The target is a Cupin type-2 domain-containing protein.

Target sequence: MLTPATVGSTSGFMGVAIVQPGDRIGEHYHPYSEEFVYVVCGELEVDLDGEPHPLRPEQGLMIPINMRHRFRNVGNVEARIVFHLGPLAPRPALGHVDTEGTDTVAAAPADRAQVRS

Starting minibinder sequence: GKPEVDIELESEDDSPDVQRIKRILTRGKDLAREELPEGSSNSITLEIPDLNGIKLKIRAKNFSASKFYDFALKNGLFSEDDELINQVFYFLMV

Folding the sequences together gives this model.
Amino acid sequence: MLTPATVGSTSGFMGVAIVQPGDRIGEHYHPYSEEFVYVVCGELEVDLDGEPHPLRPEQGLMIPINMRHRFRNVGNVEARIVFHLGPLAPRPALGHVDTEGTDTVAAAPADRAQVRS
Amino acid sequence: GKPEVDIELESEDDSPDVQRIKRILTRGKDLAREELPEGSSNSITLEIPDLNGIKLKIRAKNFSASKFYDFALKNGLFSEDDELINQVFYFLMV
Repeated sequence: MLTPATVGSTSGFMGVAIVQPGDRIGEHYHPYSEEFVYVVCGELEVDLDGEPHPLRPEQGLMIPINMRHRFRNVGNVEARIVFHLGPLAPRPALGHVDTEGTDTVAAAPADRAQVRS
Repeated sequence: GKPEVDIELESEDDSPDVQRIKRILTRGKDLAREELPEGSSNSITLEIPDLNGIKLKIRAKNFSASKFYDFALKNGLFSEDDELINQVFYFLMV
């Protein structure tokens, strides 16, 4: 995987996230980073500003800075995504704002995010 | 009751760096179970295939990476300029 430490990049990082059936990556947003996601396997839904969108293998997604998102495994098998976030926040904790339980405020419109296959 | 926070590092590497990451995550988890009111609904396994030549797999349940990072810093488990630990937490902030 590509990180600033492995390739000398100062702009972002890439990894793999695995979500078991019925599990989720809880709702949050990234104040400094765009997030690119590619679905390797499994059946996911991504909630973008509260709006569910299906994600299936071989689809890609870009999530804009400050857009709230949640990934839910809605299938019966493990889901795997490759993700990249960039640019980096100045510190890790500044790069991620947990929003589960704050459903009274909508973030930017979901039409800024795009699913690509 | 509320689901407990859990985080566990899996690695075949037992180098000092891996041992340090394990210690920080384990100690932070033990303290967090006593002091954080609740985790997140974030349950995920993260694969980091190459962090300074080390492959890591981190399984997290009911986990908020940002709260855990701030909590572990506050409790002196690592310093803010610790490059290795900051890289791990960048990944956990997915």

Every structure and outcome here is a computed prediction, with no experiment to confirm it.

What do the binder swaps D14E, N42V, P49K and Y90W do to the interaction with the target? They loosen the predicted interaction greatly, so the starting design stays. The binder's W90 still lies against target F13, L88, R91 and P92, but lacks the tyrosine's hydrogen bond to the target A89 backbone. Binder position 42 also lets go of target I25, and binder E47 loses its backbone bond to target V16. Any of these losses could contribute.

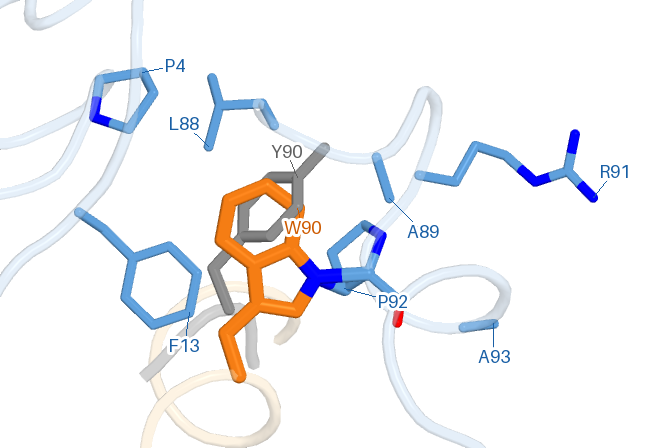
Y90W near target F13, A89 and P92, with the old side chain gray, the new one orange and target residues blue. The close-ups each come from a single predicted structure, whose polar contacts are dashed; a bond that most other predictions lack is treated as absent in the text.

What is the net effect on binding when the starting design takes S40N and N42F? A predicted loss, and both swaps are dropped. Binder N40 picks up target I25, but F42 leaves it, and neighboring S43 loses its backbone hydrogen bond to target R24. A bulky ring at 42 may keep this end of the binder strand from pairing with the target.

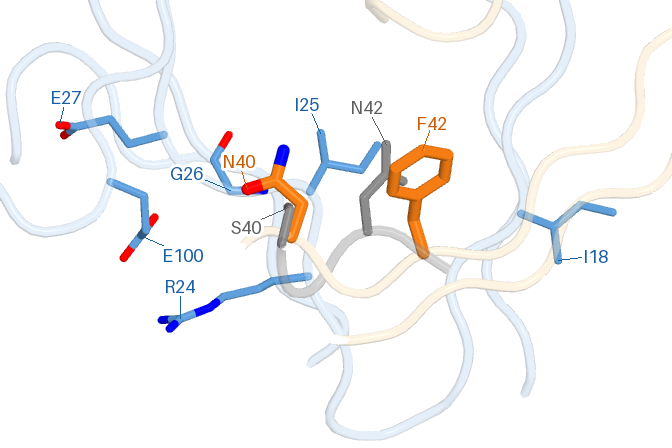
S40N and N42F near target R24, I25 and G26, with the old binder laid onto the new pose.

Do E47M and F89L make the binder less effective? Yes, far less in the prediction, and neither is kept. Beforehand, binder E47 forms a salt bridge with target R80, and binder F89 rests on target P92. Methionine removes the charge and leucine the aromatic ring, but the new design cannot be placed reliably on the target, so its contacts offer no explanation.

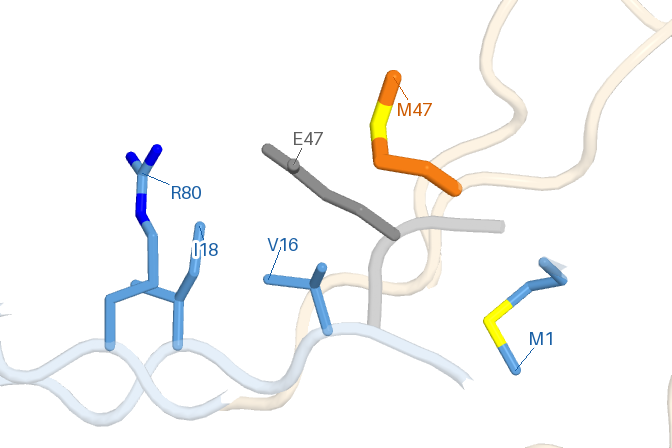
E47M beside target V16, I18 and R80.

How do Y69L, L73Q, F91N and V94Y affect the interaction? They loosen it sharply in the model and are discarded. Three replace interface residues: binder Y69 meets target P92 and A93, binder F91 covers target F13 through G15, and binder V94 touches target F83. Disturbing so much nonpolar packing is a plausible cause, though the resulting pose is too uncertain to tell.

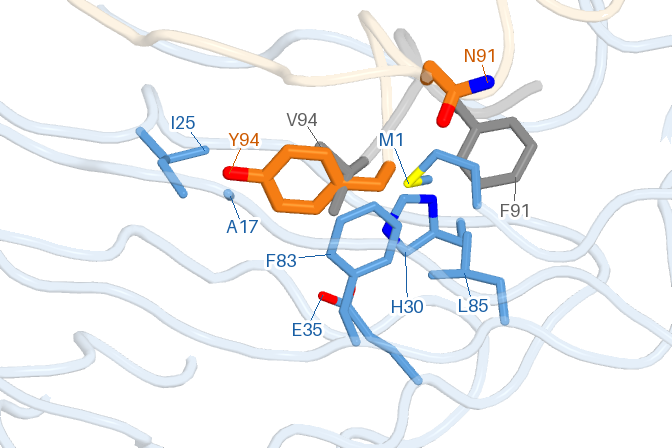
V94Y and F91N with target H30, F83 and L85.

What is the net effect of N42S and K67R? A gain in predicted binding, making this the best design so far. Binder S42 keeps the contact with target I25 and adds a hydrogen bond to the target G26 backbone. Binder R67 only grazes target D98, where lysine had no steady contact. A small polar side chain seems to suit position 42, although the two swaps are not tested separately.

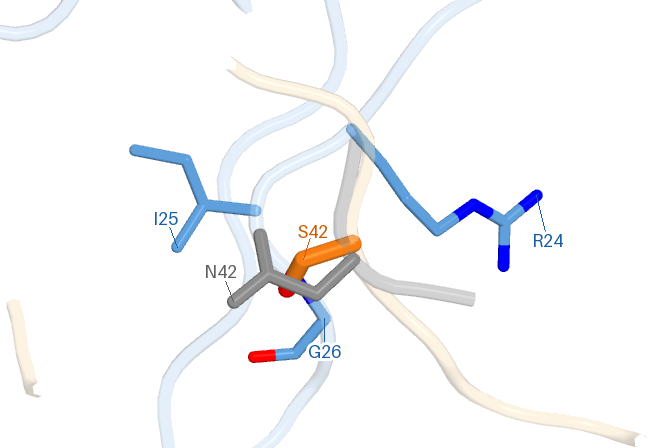
N42S beside target R24, I25 and G26.

Do S64R and M93E render the best design so far less effective? Yes, it is predicted to bind less well, and both are rejected. Binder R64 trades serine's hydrogen bond with target D98 for a salt bridge. Binder E93 stays against target P92 and H96 but leaves target A93, and binder S42 loses its new hydrogen bond. Putting a charge where methionine packed may cost more than the salt bridge returns.

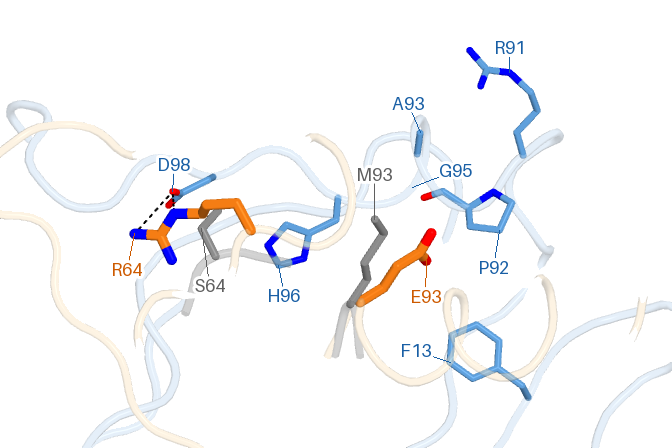
M93E and S64R near target P92, A93, H96 and D98.

What do L46I and S66K do to the interaction? They tighten it in the prediction, and both are carried forward. Binder position 46 shifts from target F83 to A17, and isoleucine's branched shape generally suits a strand. Binder position 66 gives up a hydrogen bond to target H96 and lies against target A93 instead, while binder M93 gains a backbone hydrogen bond to that histidine. Either rearrangement could supply the benefit.

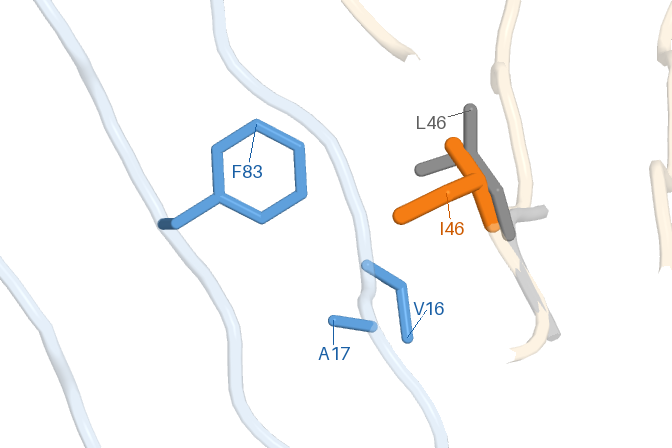
L46I near target V16, A17 and F83.

How does binding change overall with E47R and S64Q? The computed result is a loss, so neither stays. Binder Q64 preserves the hydrogen bond to target D98, and binder R47 preserves the backbone pairing with target V16. However, the salt bridge to target R80 gives way to two positive charges close together, making repulsion the likeliest explanation.

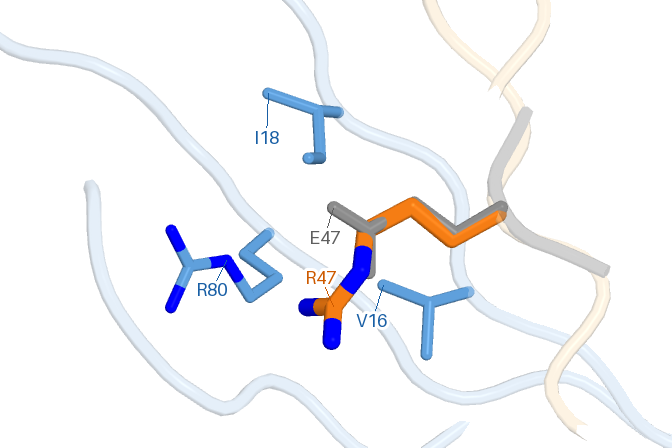
E47R beside target V16, I18 and R80.

Do S64N, I85L, Y90S and M93F leave the binder less effective? Yes, by a large predicted margin, and the set is dropped. Binder N64 and F93 keep their predecessors' contacts, and position 85 has no steady ones. Binder S90, however, retains only target F13, losing the tyrosine's packing and hydrogen bonds along target L88 through P92. Other binder residues also lose hold of that loop, which points toward Y90S without isolating it.

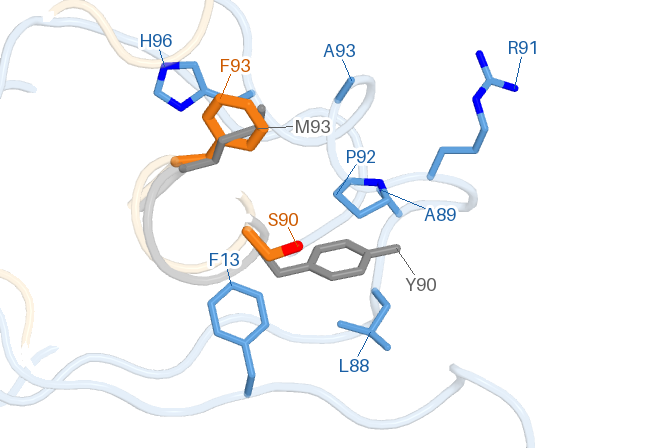
M93F and Y90S among target F13, L88, P92 and H96.

What happens to the interaction with N52L and Q87V? It loosens greatly in the model, and both swaps are left behind. Binder V87 packs against target T3 and A5, where glutamine only brushed the latter, and binder position 52 stays out of contact. Elsewhere, binder S42 slips off target I25 and binder Y90 loses its hydrogen bond to target P90. These modest changes do not readily explain so large a drop.

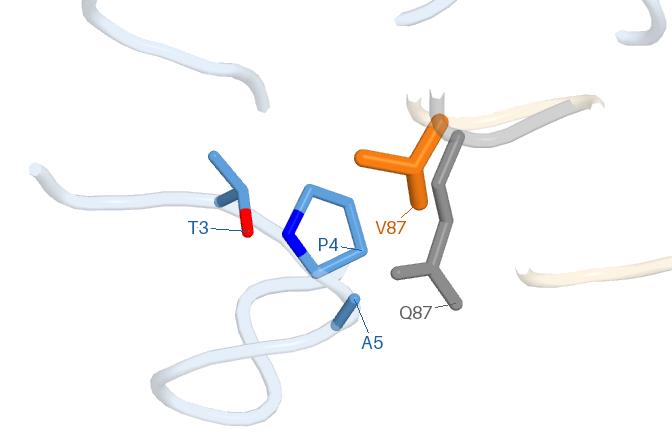
Q87V beside target T3, P4 and A5.

What is the net effect of introducing F91K and M93S? A large loss of predicted binding, so the best design so far stands. Binder F91 lies across target T3, F13, M14 and G15, whereas lysine makes only glancing contacts. Binder S93 holds target H96 but no longer reaches target P92 or A93. Both swaps remove hydrophobic packing, which probably accounts for the loss.

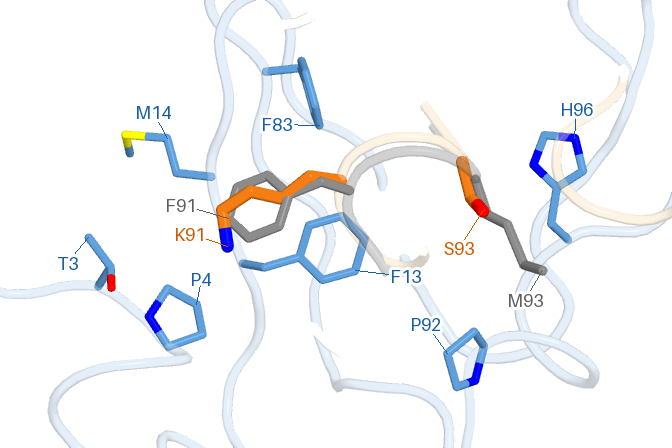
M93S and F91K near target F13, M14, P92 and H96.

Do E4L, I44A, N52K and N75K make the binder less effective? No, it is predicted to be more effective, and all four join the best design so far. Binder A44 touches target I25 just as isoleucine did, so a large side chain appears unnecessary there. The other three positions have no steady target contact before or after. The contacts at these sites leave the gain unexplained.

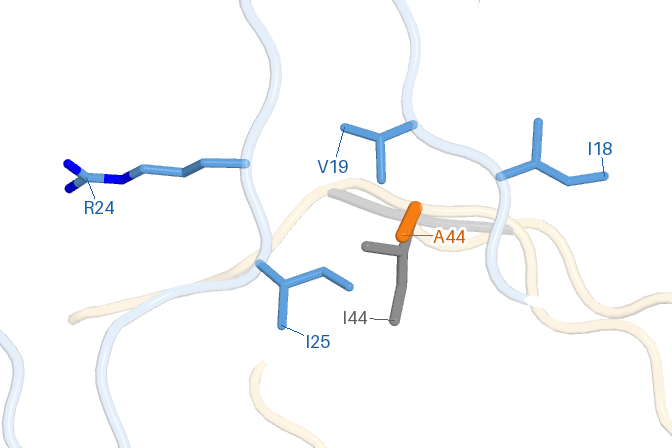
I44A near target I18, V19 and I25.

What do S41H and E47V do to the interaction? Nothing notable; the predicted interaction holds, and the swaps are not adopted. Binder V47 loses the salt bridge to target R80 but keeps the backbone bond to target V16, while binder H41 gains contact with target E100. The salt bridge may be dispensable when a neutral, strand-favoring residue replaces it, or the histidine may compensate.

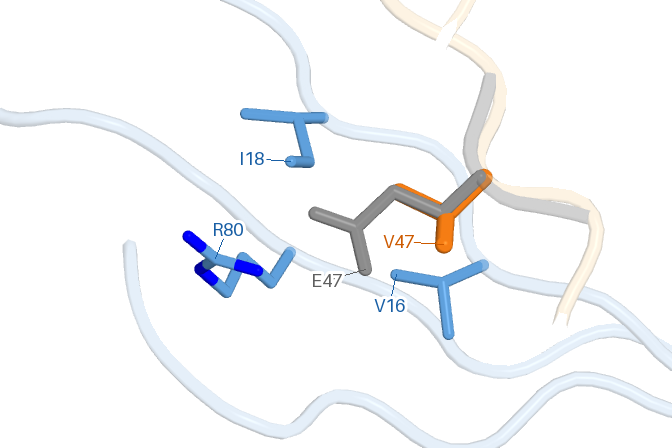
E47V beside target V16, I18 and R80.

Where does binding end up with P49S and Y90V? Far lower in the prediction, and neither swap is retained. Binder P49 only skims target M14 and G15, while binder Y90 packs broadly and hydrogen-bonds to the backbone of target A89, P90 and R91. Valine has neither the reach nor the hydroxyl for that role. This is the likely cause, but no dependable pose emerges to check it.

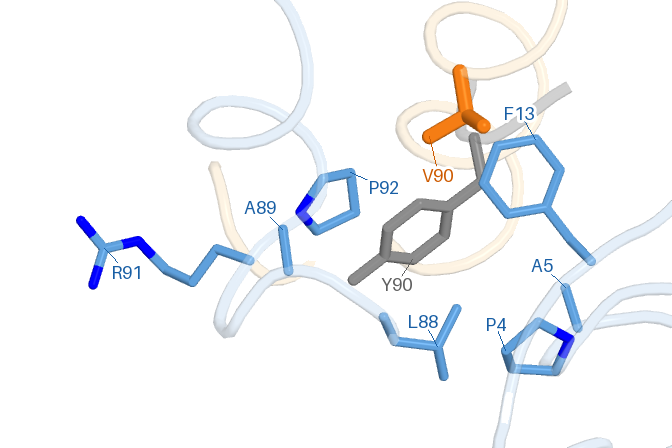
Y90V among target F13, L88, A89 and R91.

Do Q87D and F89L render the binder less effective? Yes, predicted binding falls steeply, and both are set aside. In the best design so far, binder Q87 and F89 make only faint contact with target A5 and P92, respectively, yet the altered binder has no reliable placement. Such light contacts do not explain the result. Both designs containing F89L fare this way, so the phenylalanine might support the binder's own fold.

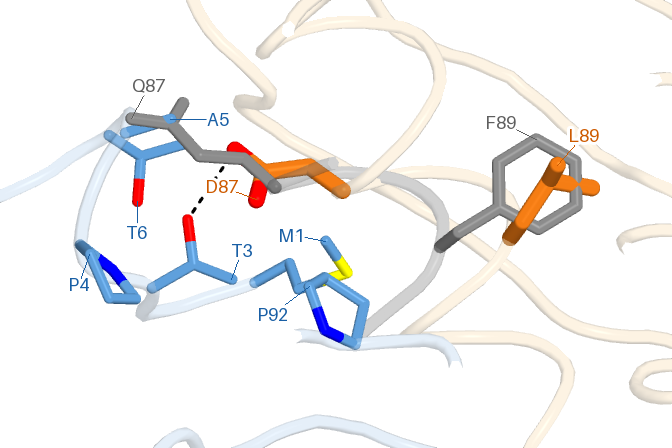
Q87D and F89L with target T3, A5 and P92.

How do S43Q and V94A affect the interaction? They loosen it in the model and are not kept. Binder Q43 maintains the backbone bond to target R24. Binder A94 keeps its bonds to target H28 and H30 and even adds contacts with target F13 and L85. Meanwhile, binder S40 and S42 lose target E100 and I25, respectively, which may outweigh those additions.

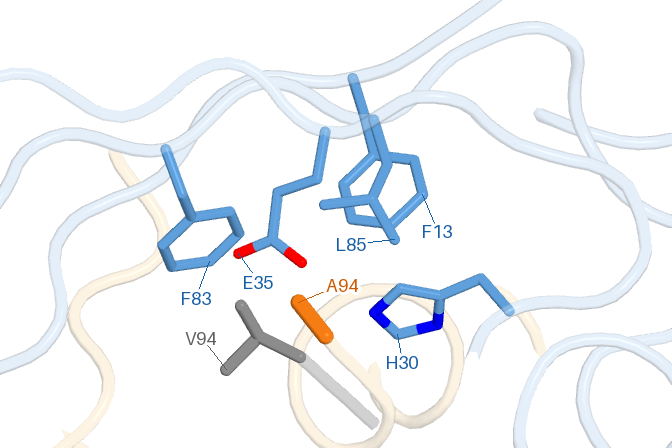
V94A near target F13, H30, F83 and L85.

What is the net effect of T45L and F89I? A loss in predicted binding, so both are dropped. Binder L45 pairs with target I18 as threonine did, and binder I89 sits more firmly on target P92. However, binder S42 and A44 both come away from target I25, suggesting that this end of the strand is less well seated.

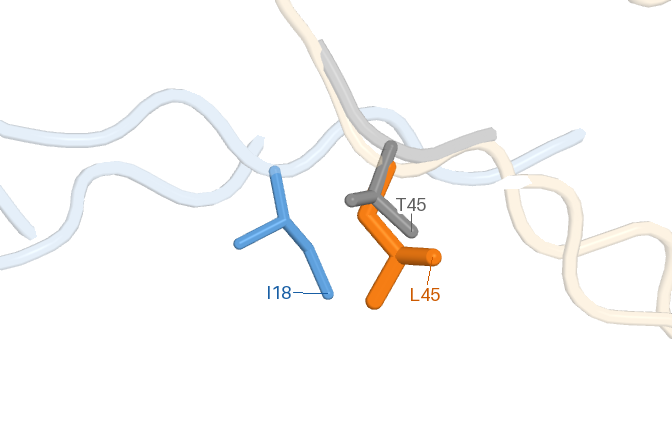
T45L beside target I18.

The best design overall carries E4L, N42S, I44A, L46I, N52K, S66K, K67R and N75K. It is predicted to bind far better than the starting design, with a confidently modelled interface.

Final sequence: GKPLVDIELESEDDSPDVQRIKRILTRGKDLAREELPEGSSSSATIEIPDLKGIKLKIRAKNFSAKRFYDFALKKGLFSEDDELINQVFYFLMV

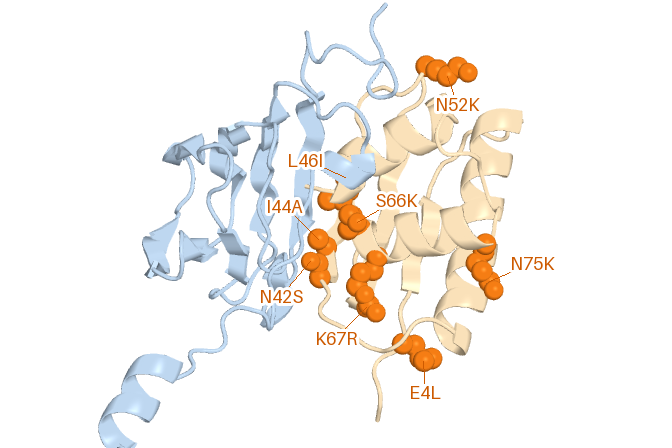
The final complex, with the target pale blue, the binder pale orange and side chains that differ from the start as orange spheres.

The predictions favor a binder that holds this target in two places. One is a strand, binder positions 42 to 47, whose backbone pairs with target R24, I18 and V16. It does best with a small polar serine at 42 beside target G26, alanine at 44 against target I25 and isoleucine at 46 against target A17. Glutamate at 47 complements target R80, though valine appears tolerable.

The other is the binder's last helix and tail. Here the predictions favor tyrosine at 90 to pack against and hydrogen-bond with the target loop from L88 to P92, phenylalanine at 91 over target F13 to G15, and methionine at 93 against target P92, A93 and H96. The backbone of binder V94 engages target H28 and H30, and binder F89 seems worth keeping despite its light contact.

Because the swaps come in groups, each preference is an inference. Together, the predictions argue against bulk at binder position 42, positive charge facing target R80, any of the tested replacements for binder Y90, and polar or charged side chains at binder positions 91 and 93.